# Nanobody variants against ribosomal silencing factor RsfS

The target is ribosomal silencing factor RsfS from Tissierellia.

Target sequence: MEKVELTGKLKIIDQSAEAKGGADIQVLDIRQMTSIADYFVIVSGNSTPQLNAIAEEIEDNMAEAGYETYHHEGNGMSRWIVLDYGDIIVHIFHREMREFYNLERLWTQDFKEETE

Starting nanobody, numbered sequentially along the chain: EVQLVESGGGVVQPGGSLRLSCAASGFTSNINFMYWYRQAAGIERELIASIGPSGSTYYVDSVKGRFTISRDNSENTMYLQMNSLRAEDTGLYYCARLDFVLLVITGEHGYWGQGTLVTVSS

This is the structural model for those sequences.
């Protein structure tokens, strides 16, 4: 998987997630897949409090830099949090949820076109 | 079959109102974001409003206070109430949807409607 160079917003998000113990942080360039957003950022955590802490740190540091969160969906109890910044969409998953959905498929481009 | 269909466009005078609808069908996920984009002649599509599954809303400054986005999840429909319309609001209005679970499972990217034309002229 090709690593995206981290600048600006992406750098803030990555550093904020790492500061709260976010694991397996991946930045996916989705500009060729859709025009709605430019990047997905995928972050894993191990517990409800950690997922919430990661989300809060990202929101706080992005707000400090002048970037408001458009949408905050989910919480640590739902095991999947989405932070929408327009051009960047951050997904914070409990590790078990990330494994359940086999999210590595998203960046390997080995998608099935039909559902079973 | 996945489909987004916009409706409600038309011709109005400055200061008037219109309500746009976007009916979504064929989607199986309840975790999705829906968007209104607008395209004026000669420029690229621009986001004007978005709404999350919980009902949270975002508006660009140019429409804030004049437009209201809403959704009815039981009817799988999104709305845009446009008040105090101005000539610069003229354009083709597109509904878009980003379904994160569907994207992950099937690789399907964002979905777009065909657009509905809004003309504000005196």
């Amino acid at each position: 998987m090709e690593k995206v160079e981290l600048t600006g917003k992406l750098k803030i998000i990555d550093q904020s997630a790492e500061a709260k113990g976010g694991a397996d942080i991946q930045v996916l360039d989705i500009r060729q897949m859709t025009s709605i957003a430019d990047y997905f950022v995928i972050v894993s955590g191990n517990s409800t409090p950690q997922l919430n802490a990661i989300a809060e740190e990202i929101e706080d540091n992005m707000a400090e830099a002048g970037y408001e969160t458009y949408h905050h969906e989910g919480n640590g109890m739902s095991r999947w949090i989405v932070l929408d910044y327009g051009d960047i969409i951050v997904h914070i998953f409990h590790r078990e949820m990330r494994e359940f959905y086999n999210l590595e498929r998203l960046w390997t481009q080995d998608f099935k076109e039909e559902t079973e | 079959e996945v489909q987004l269909v916009e409706s409600g466009g038309g011709v109005v005078q400055p200061g008037g109102s219109l309500r746009l609808s976007c009916a979504a069908s064929g989607f199986t996920s309840n975790i999705n974001f829906m968007y209104w984009y607008r395209q004026a002649a000669g420029i690229e599509r621009e986001l004007i409003a978005s709404i999350g599954p919980s009902g949270s809303t975002y508006y660009v400054d140019s429409v804030k206070g004049r437009f209201t986005i809403s959704r009815d999840n039981s009817e799988n429909t999104m709305y845009l109430q446009m008040n105090s319309l101005r000539a610069e609001d003229t354009g083709l209005y597109y509904c878009a949807r980003l379904d994160f679970v569907l994207l992950v499972i099937t690789g399907e990217h964002g979905y777009w409607g065909q657009g509905t034309l809004v003309t504000v002229s005196s």

All structures and binding effects here are computed estimates, and none has been tested experimentally.

## The edge of CDR2 and the CDR3 loop

Mutating binder threonine 57 to alanine, in CDR2, gives stronger predicted binding than the starting design. Thr57 only grazes target Tyr70 and His71, and Ala57 keeps a faint contact with His71. Next door, binder Ser56 loses its hydrogen bond to target Glu73. The smaller, unbranched side chain may let CDR2 settle more comfortably, but the contacts do not explain the gain. Ala57 is carried forward, and this variant becomes the running best.

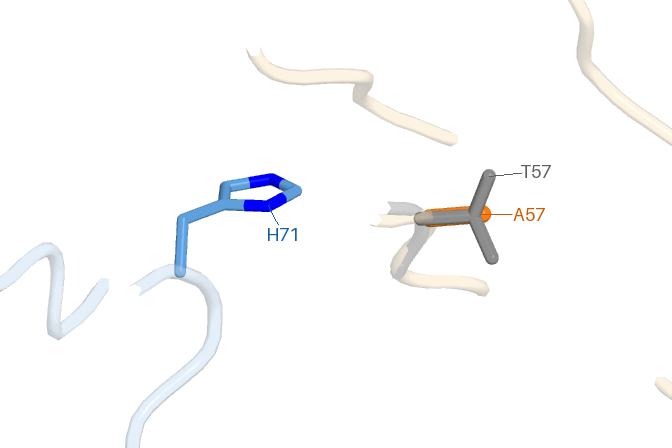
Threonine 57 to alanine beside target His71, with the old side chain in gray, the new one in orange and the target in blue. Throughout, dashed lines are the polar contacts of just the one model drawn; the text counts only contacts that most of the models share.

Changing isoleucine 105 to glutamate, in CDR3, improves predicted target engagement relative to the running best. Neither side chain makes a lasting contact with the target. Elsewhere, binder Leu103 stops packing against target Met33, and binder His109 loses its hydrogen bond to the backbone of that methionine. Those losses do not account for an improvement. If position 105 faces solvent, a charged group may simply suit it better than a hydrophobic one. Glu105 joins Ala57 in the running best.

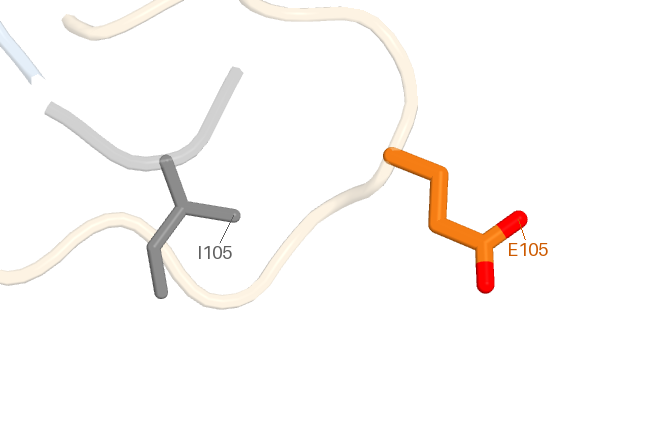
Isoleucine 105 to glutamate, with the old binder superposed on the new pose and no target residue near enough to draw.

With the running best as reference, histidine 109 to phenylalanine in CDR3 is computed to be worse. His109 rests against target Met33 and Trp107. Phe109 keeps both and adds target Thr34, while binder Tyr58 gains a hydrogen bond to target Tyr70. On contacts alone you would expect a gain, so the cause is unclear. Perhaps the larger rigid ring sits awkwardly between these target loops. The mutation is dropped.

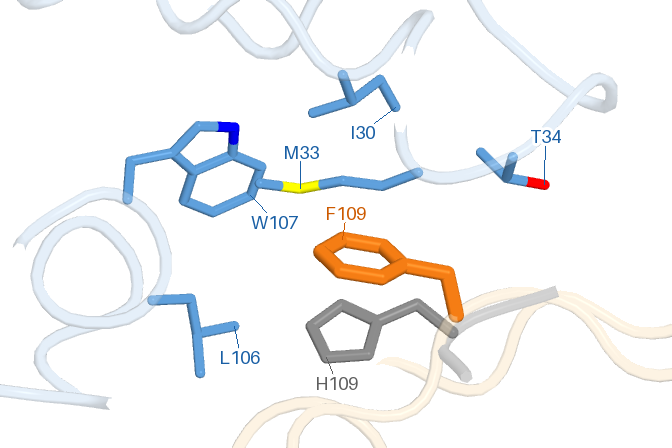
Histidine 109 to phenylalanine among target Ile30, Met33, Thr34, Leu106 and Trp107.

Phenylalanine 100 to tryptophan, also in CDR3, is about equivalent to the running best in predicted binding. Phe100 lies on a largely hydrophobic patch of the target's strands, formed by Phe40, Trp80, Val82, Ile89 and His91, and makes a backbone hydrogen bond to target Trp107. Trp100 holds on to target Trp80, Val82 and His91 and reaches Glu73, but gives up Phe40, Ile89 and the hydrogen bond. The bigger ring appears to trade one set of contacts for another without net benefit, and Phe100 stays.

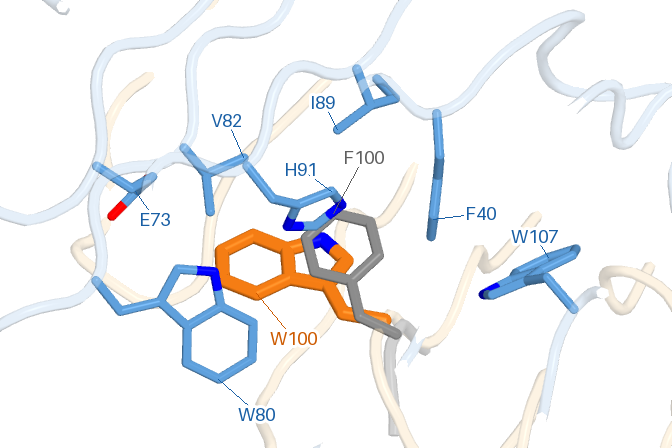
Phenylalanine 100 to tryptophan with target Phe40, Glu73, Trp80, Val82, Ile89, His91 and Trp107.

## The target's His71 strand and Ile36 loop

Serine 56 to leucine, in CDR2, sharply reduces modeled engagement relative to the running best. Ser56 hydrogen bonds to target His71 through both its backbone and its side chain. Leucine preserves the backbone bond but has no hydroxyl to supply the other. The likely cost is the replacement of a small polar partner with hydrocarbon bulk against a polar stretch of strand. Ser56 is retained.

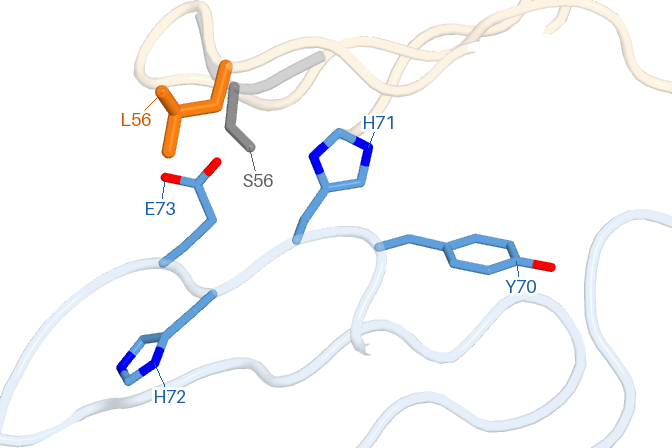
Serine 56 to leucine alongside target Tyr70, His71, His72 and Glu73.

Judged against the running best, leucine 98 to tryptophan in CDR3 comes out far worse in the prediction. Leu98 nestles against target Thr34, Ile36 and Trp107. Trp98 keeps Thr34 and Ile36, leaves Trp107, and extends to target Ile30 and Phe40.

The effects spread across the interface. Binder Tyr58 gains a hydrogen bond to target Tyr70 but loses its packing with target Glu68, binder Leu103 meets target Phe40, and binder Val104 makes a backbone hydrogen bond to target Arg105. These added contacts do not explain such a drop, though fitting an indole into space suited to leucine may strain its surroundings. Leu98 stays.

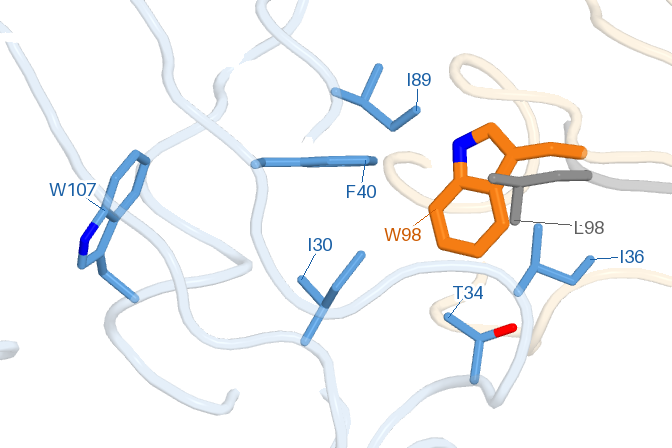
Leucine 98 to tryptophan among target Ile30, Thr34, Ile36, Phe40, Ile89 and Trp107.

Histidine 109 to isoleucine is predicted to bind about as strongly as the running best. Like the histidine, Ile109 touches target Met33, but it exchanges target Trp107 for Thr34 and Phe40. An aliphatic side chain therefore seems acceptable here, with the new contacts roughly making up for what is lost. With no clear gain, the mutation is not carried forward.

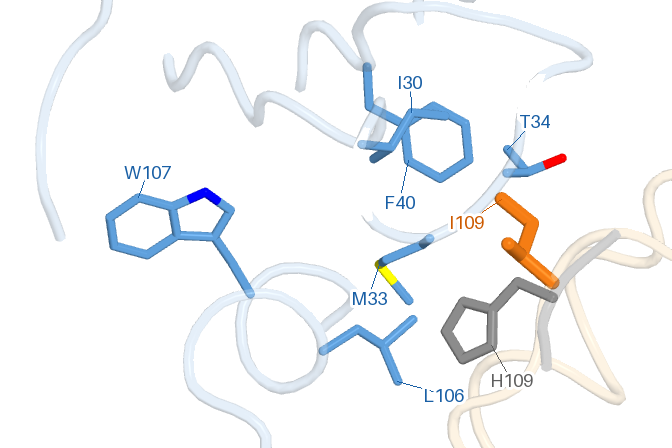
Histidine 109 to isoleucine with target Ile30, Met33, Thr34, Phe40, Leu106 and Trp107.

The expected effect of alanine 96 to methionine, at the base of CDR3, is greatly reduced engagement relative to the running best. Ala96 just brushes target Ile36, and with methionine the complex cannot be modeled reliably, so there are no new contacts to interpret. Binder Tyr35 and Leu98 already sit against that isoleucine, and a long side chain may have nowhere to go. Ala96 is kept.

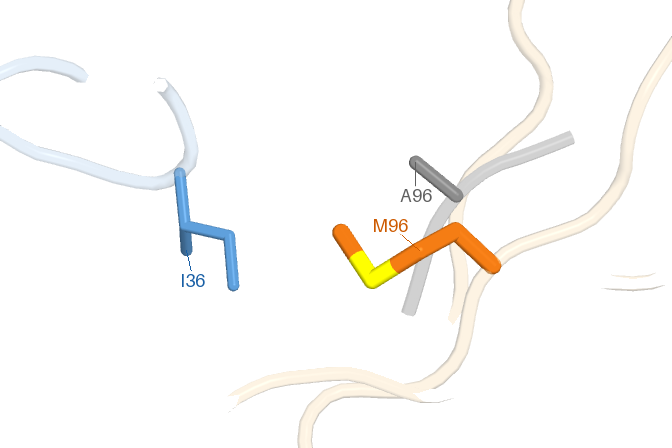
Alanine 96 to methionine next to target Ile36.

Taking the running best as reference, glycine 52 to arginine in CDR2 is computed to be far worse. Gly52 makes only glancing contact with target His71 and Glu73, and the arginine variant has no dependable placement on the target. A nearby glutamate makes a salt bridge look plausible on paper. However, the absence of a side chain may be what lets CDR2 approach this strand, or the loop may need glycine's backbone freedom. Gly52 remains.

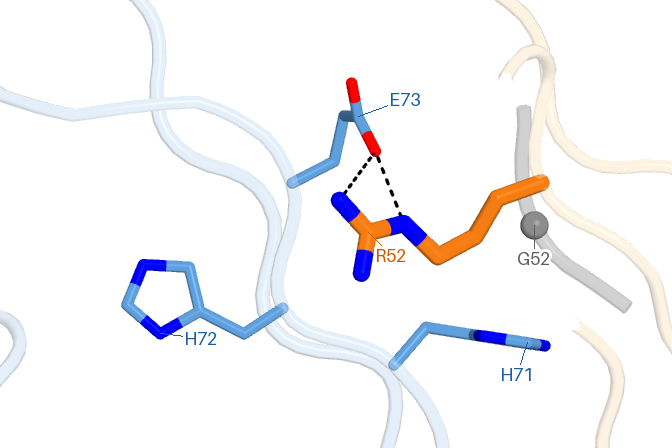
Glycine 52 to arginine near target His71, His72 and Glu73.

## CDR1 and the start of CDR3

Phenylalanine 33 to histidine, in CDR1, gives much weaker predicted binding than the running best. Phe33 spans the target's strands, touching His71, Glu73, Val82 and Asp84, and His33 retains all but Glu73. Binder Phe100 also shifts off target Val82 and onto Ile42 and Phe93, binder Leu98 picks up target Phe40, and binder Tyr58 leaves target Glu68. Despite the acidic neighbors, the smaller, more polar ring seems a poorer cover for this surface and may unsettle the packing nearby. Phe33 is retained.

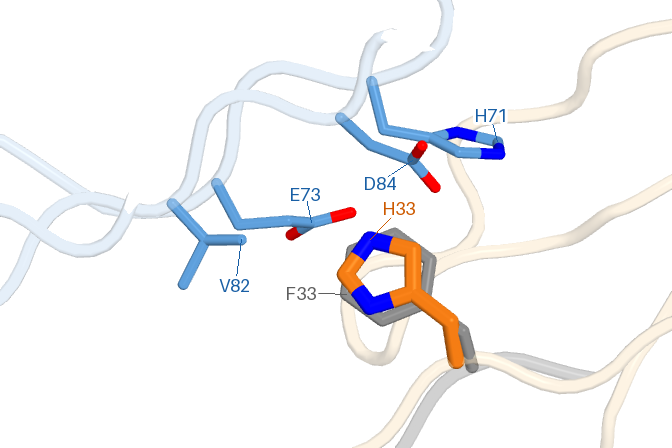
Phenylalanine 33 to histidine with target His71, Glu73, Val82 and Asp84.

Changing aspartate 99 to valine, in CDR3, greatly reduces predicted engagement relative to the running best. Either residue only skims target Trp107, so direct contacts offer no explanation. Position 99 lies between binder Leu98 and Phe100, and the aspartate may help maintain the loop shape that presents them to the target. Asp99 stays.

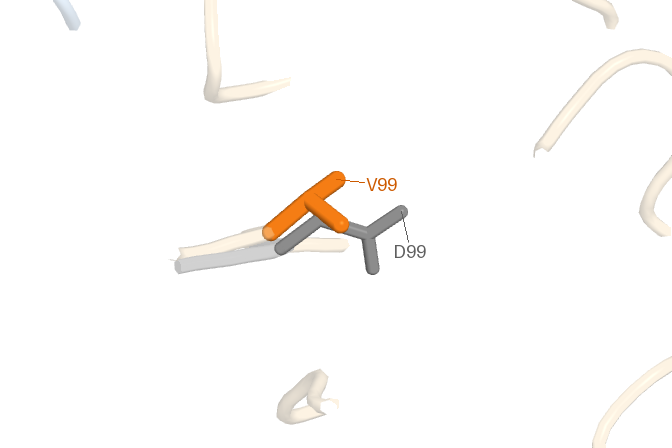
Aspartate 99 to valine, with no target residue close enough to be shown.

Set against the running best, leucine 98 to glutamine is predicted to be far worse. Leucine's contacts with target Thr34, Ile36 and Trp107 give way to a model too uncertain to interpret. Glutamine is similar in size, but would bring a polar amide into mostly nonpolar surroundings. Together with the tryptophan variant, this suggests that position 98 needs both hydrophobic character and moderate size. The running best keeps Leu98.

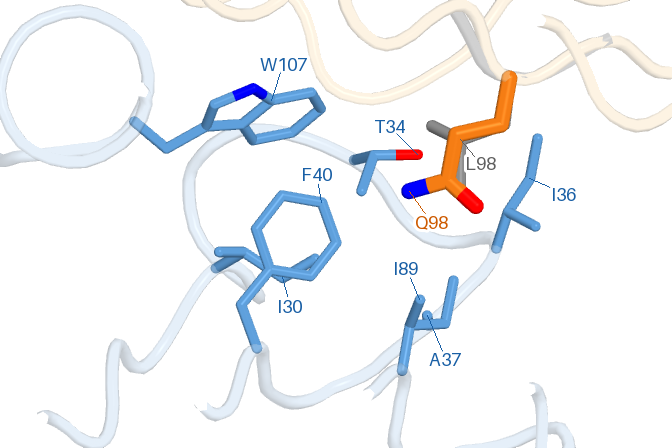
Leucine 98 to glutamine, superposed on the earlier design's pose, with target Ile30, Thr34, Ile36, Ala37, Phe40, Ile89 and Trp107.

Tyrosine 35 to asparagine, in CDR1, is expected to bind much more weakly than the running best. Tyr35 leans on target Ile36. With asparagine, the nanobody adopts a different pose, in which Asn35 hydrogen bonds to target Tyr101. That bond belongs to another arrangement, so it cannot be read as an addition to the existing interface. The aromatic ring probably helps hold the nanobody against the target's Ile36 loop, and Tyr35 is kept.

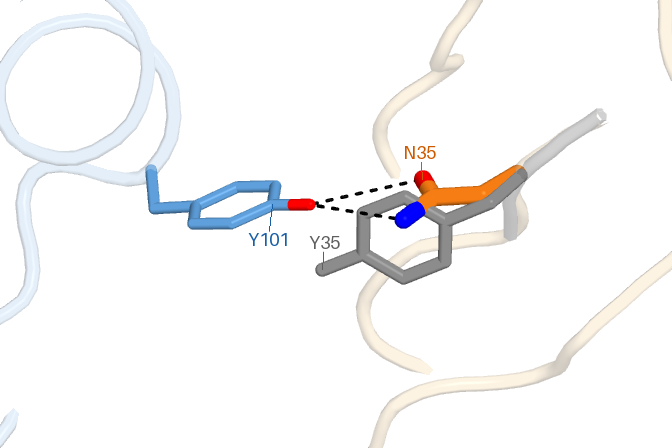
Tyrosine 35 to asparagine with target Tyr101, the old binder overlaid on the new pose.

## Across the target's strands and flanking loops

Serine 56 to glutamate strongly reduces computed engagement relative to the running best. Glu56 keeps the backbone hydrogen bond to target His71, but replaces serine's side-chain bond to that residue with one to the backbone of target His72. It also puts a negative charge close to target Glu73, which probably adds repulsion. Leucine and glutamate are both larger than serine and both lose its side-chain bond to His71, so size and that bond are the likeliest shared explanation. Ser56 stays.

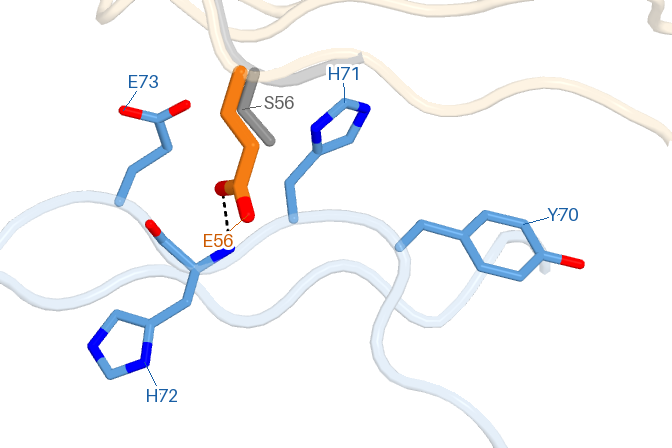
Serine 56 to glutamate alongside target Tyr70, His71, His72 and Glu73.

With the running best as reference, histidine 109 to leucine is predicted to be better. The side chain moves off target Met33 and Trp107 and onto Ile30, Thr34 and Phe40. Binder Val104 also gains packing against target Leu103 and a backbone hydrogen bond to target Arg105.

Hydrophobicity alone cannot be the reason, since phenylalanine fares worse here and isoleucine about the same. Of the side chains tried at 109, only leucine packs against target Ile30. It branches farther from the backbone than isoleucine and is less bulky than phenylalanine, which may let it fit between target Ile30 and Phe40. Leu109 is carried forward.

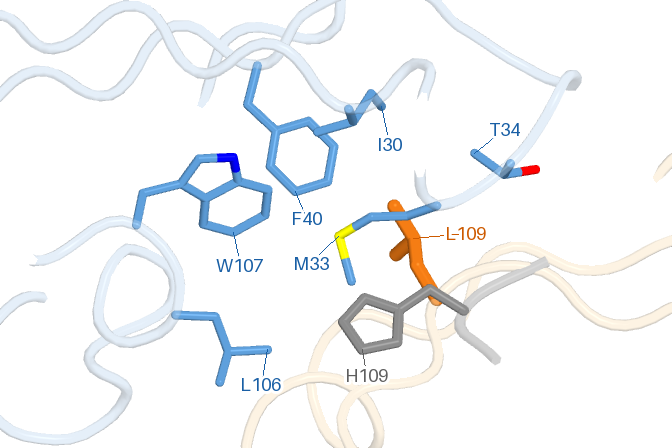
Histidine 109 to leucine among target Ile30, Met33, Thr34, Phe40, Leu106 and Trp107.

Phenylalanine 33 to proline gives far weaker predicted binding than the running best. Phe33 covers target His71, Glu73, Val82 and Asp84, whereas the proline variant yields no trustworthy binding arrangement. Proline removes the aromatic surface and the backbone NH, so it may disturb both the contact and the nanobody's local structure. As with histidine, the result points to a need for a broad, nonpolar ring, and Phe33 stays.

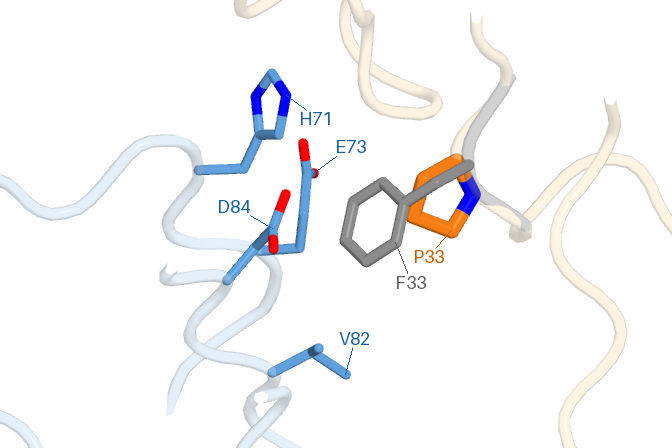
Phenylalanine 33 to proline, overlaid on the earlier design's pose, with target His71, Glu73, Val82 and Asp84.

## The interface as a whole

The best design overall combines threonine 57 to alanine, isoleucine 105 to glutamate and histidine 109 to leucine. It is predicted to be far better than the starting nanobody, and its interface is modeled with confidence.

Final sequence: EVQLVESGGGVVQPGGSLRLSCAASGFTSNINFMYWYRQAAGIERELIASIGPSGSAYYVDSVKGRFTISRDNSENTMYLQMNSLRAEDTGLYYCARLDFVLLVETGELGYWGQGTLVTVSS

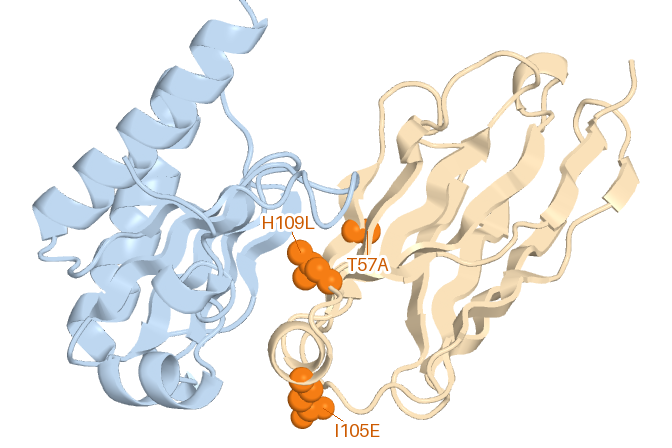
The whole final complex, with the target in pale blue, the binder in pale orange, and binder Ala57, Glu105 and Leu109 side chains as orange spheres.

The predictions favor aromatic rings over the target's strands. Binder Phe33 covers the area around target His71 and Val82, while binder Phe100 sits on target Phe40, Trp80, Ile89 and His91, where tryptophan is tolerated without benefit. Along the polar stretch from target Tyr70 to Glu73, they favor a compact CDR2, with glycine at 52 and hydrogen bonds from binder Ser50, Ser54, Ser56 and Tyr58.

Around the target loop from Ile30 to Ile36, the preference is for well-fitted hydrophobic groups. Binder Tyr35, Leu98 and Trp112 gather on target Ile36, binder position 96 stays small, and leucine at 109 reaches target Ile30 and Phe40. Binder Val101, Leu103 and Val104 engage the region from target Tyr101 to Trp107. Binder Ala57, Asp99 and Glu105 are also favored, despite little or no direct contact.

The predictions argue against long side chains at binder positions 52, 56 and 96, an acidic residue at 56 beside target Glu73, an oversized or polar residue at 98, phenylalanine at 109, and the loss of Phe33 or Tyr35. On this surface, they favor a matching shape and polarity over simply adding contacts.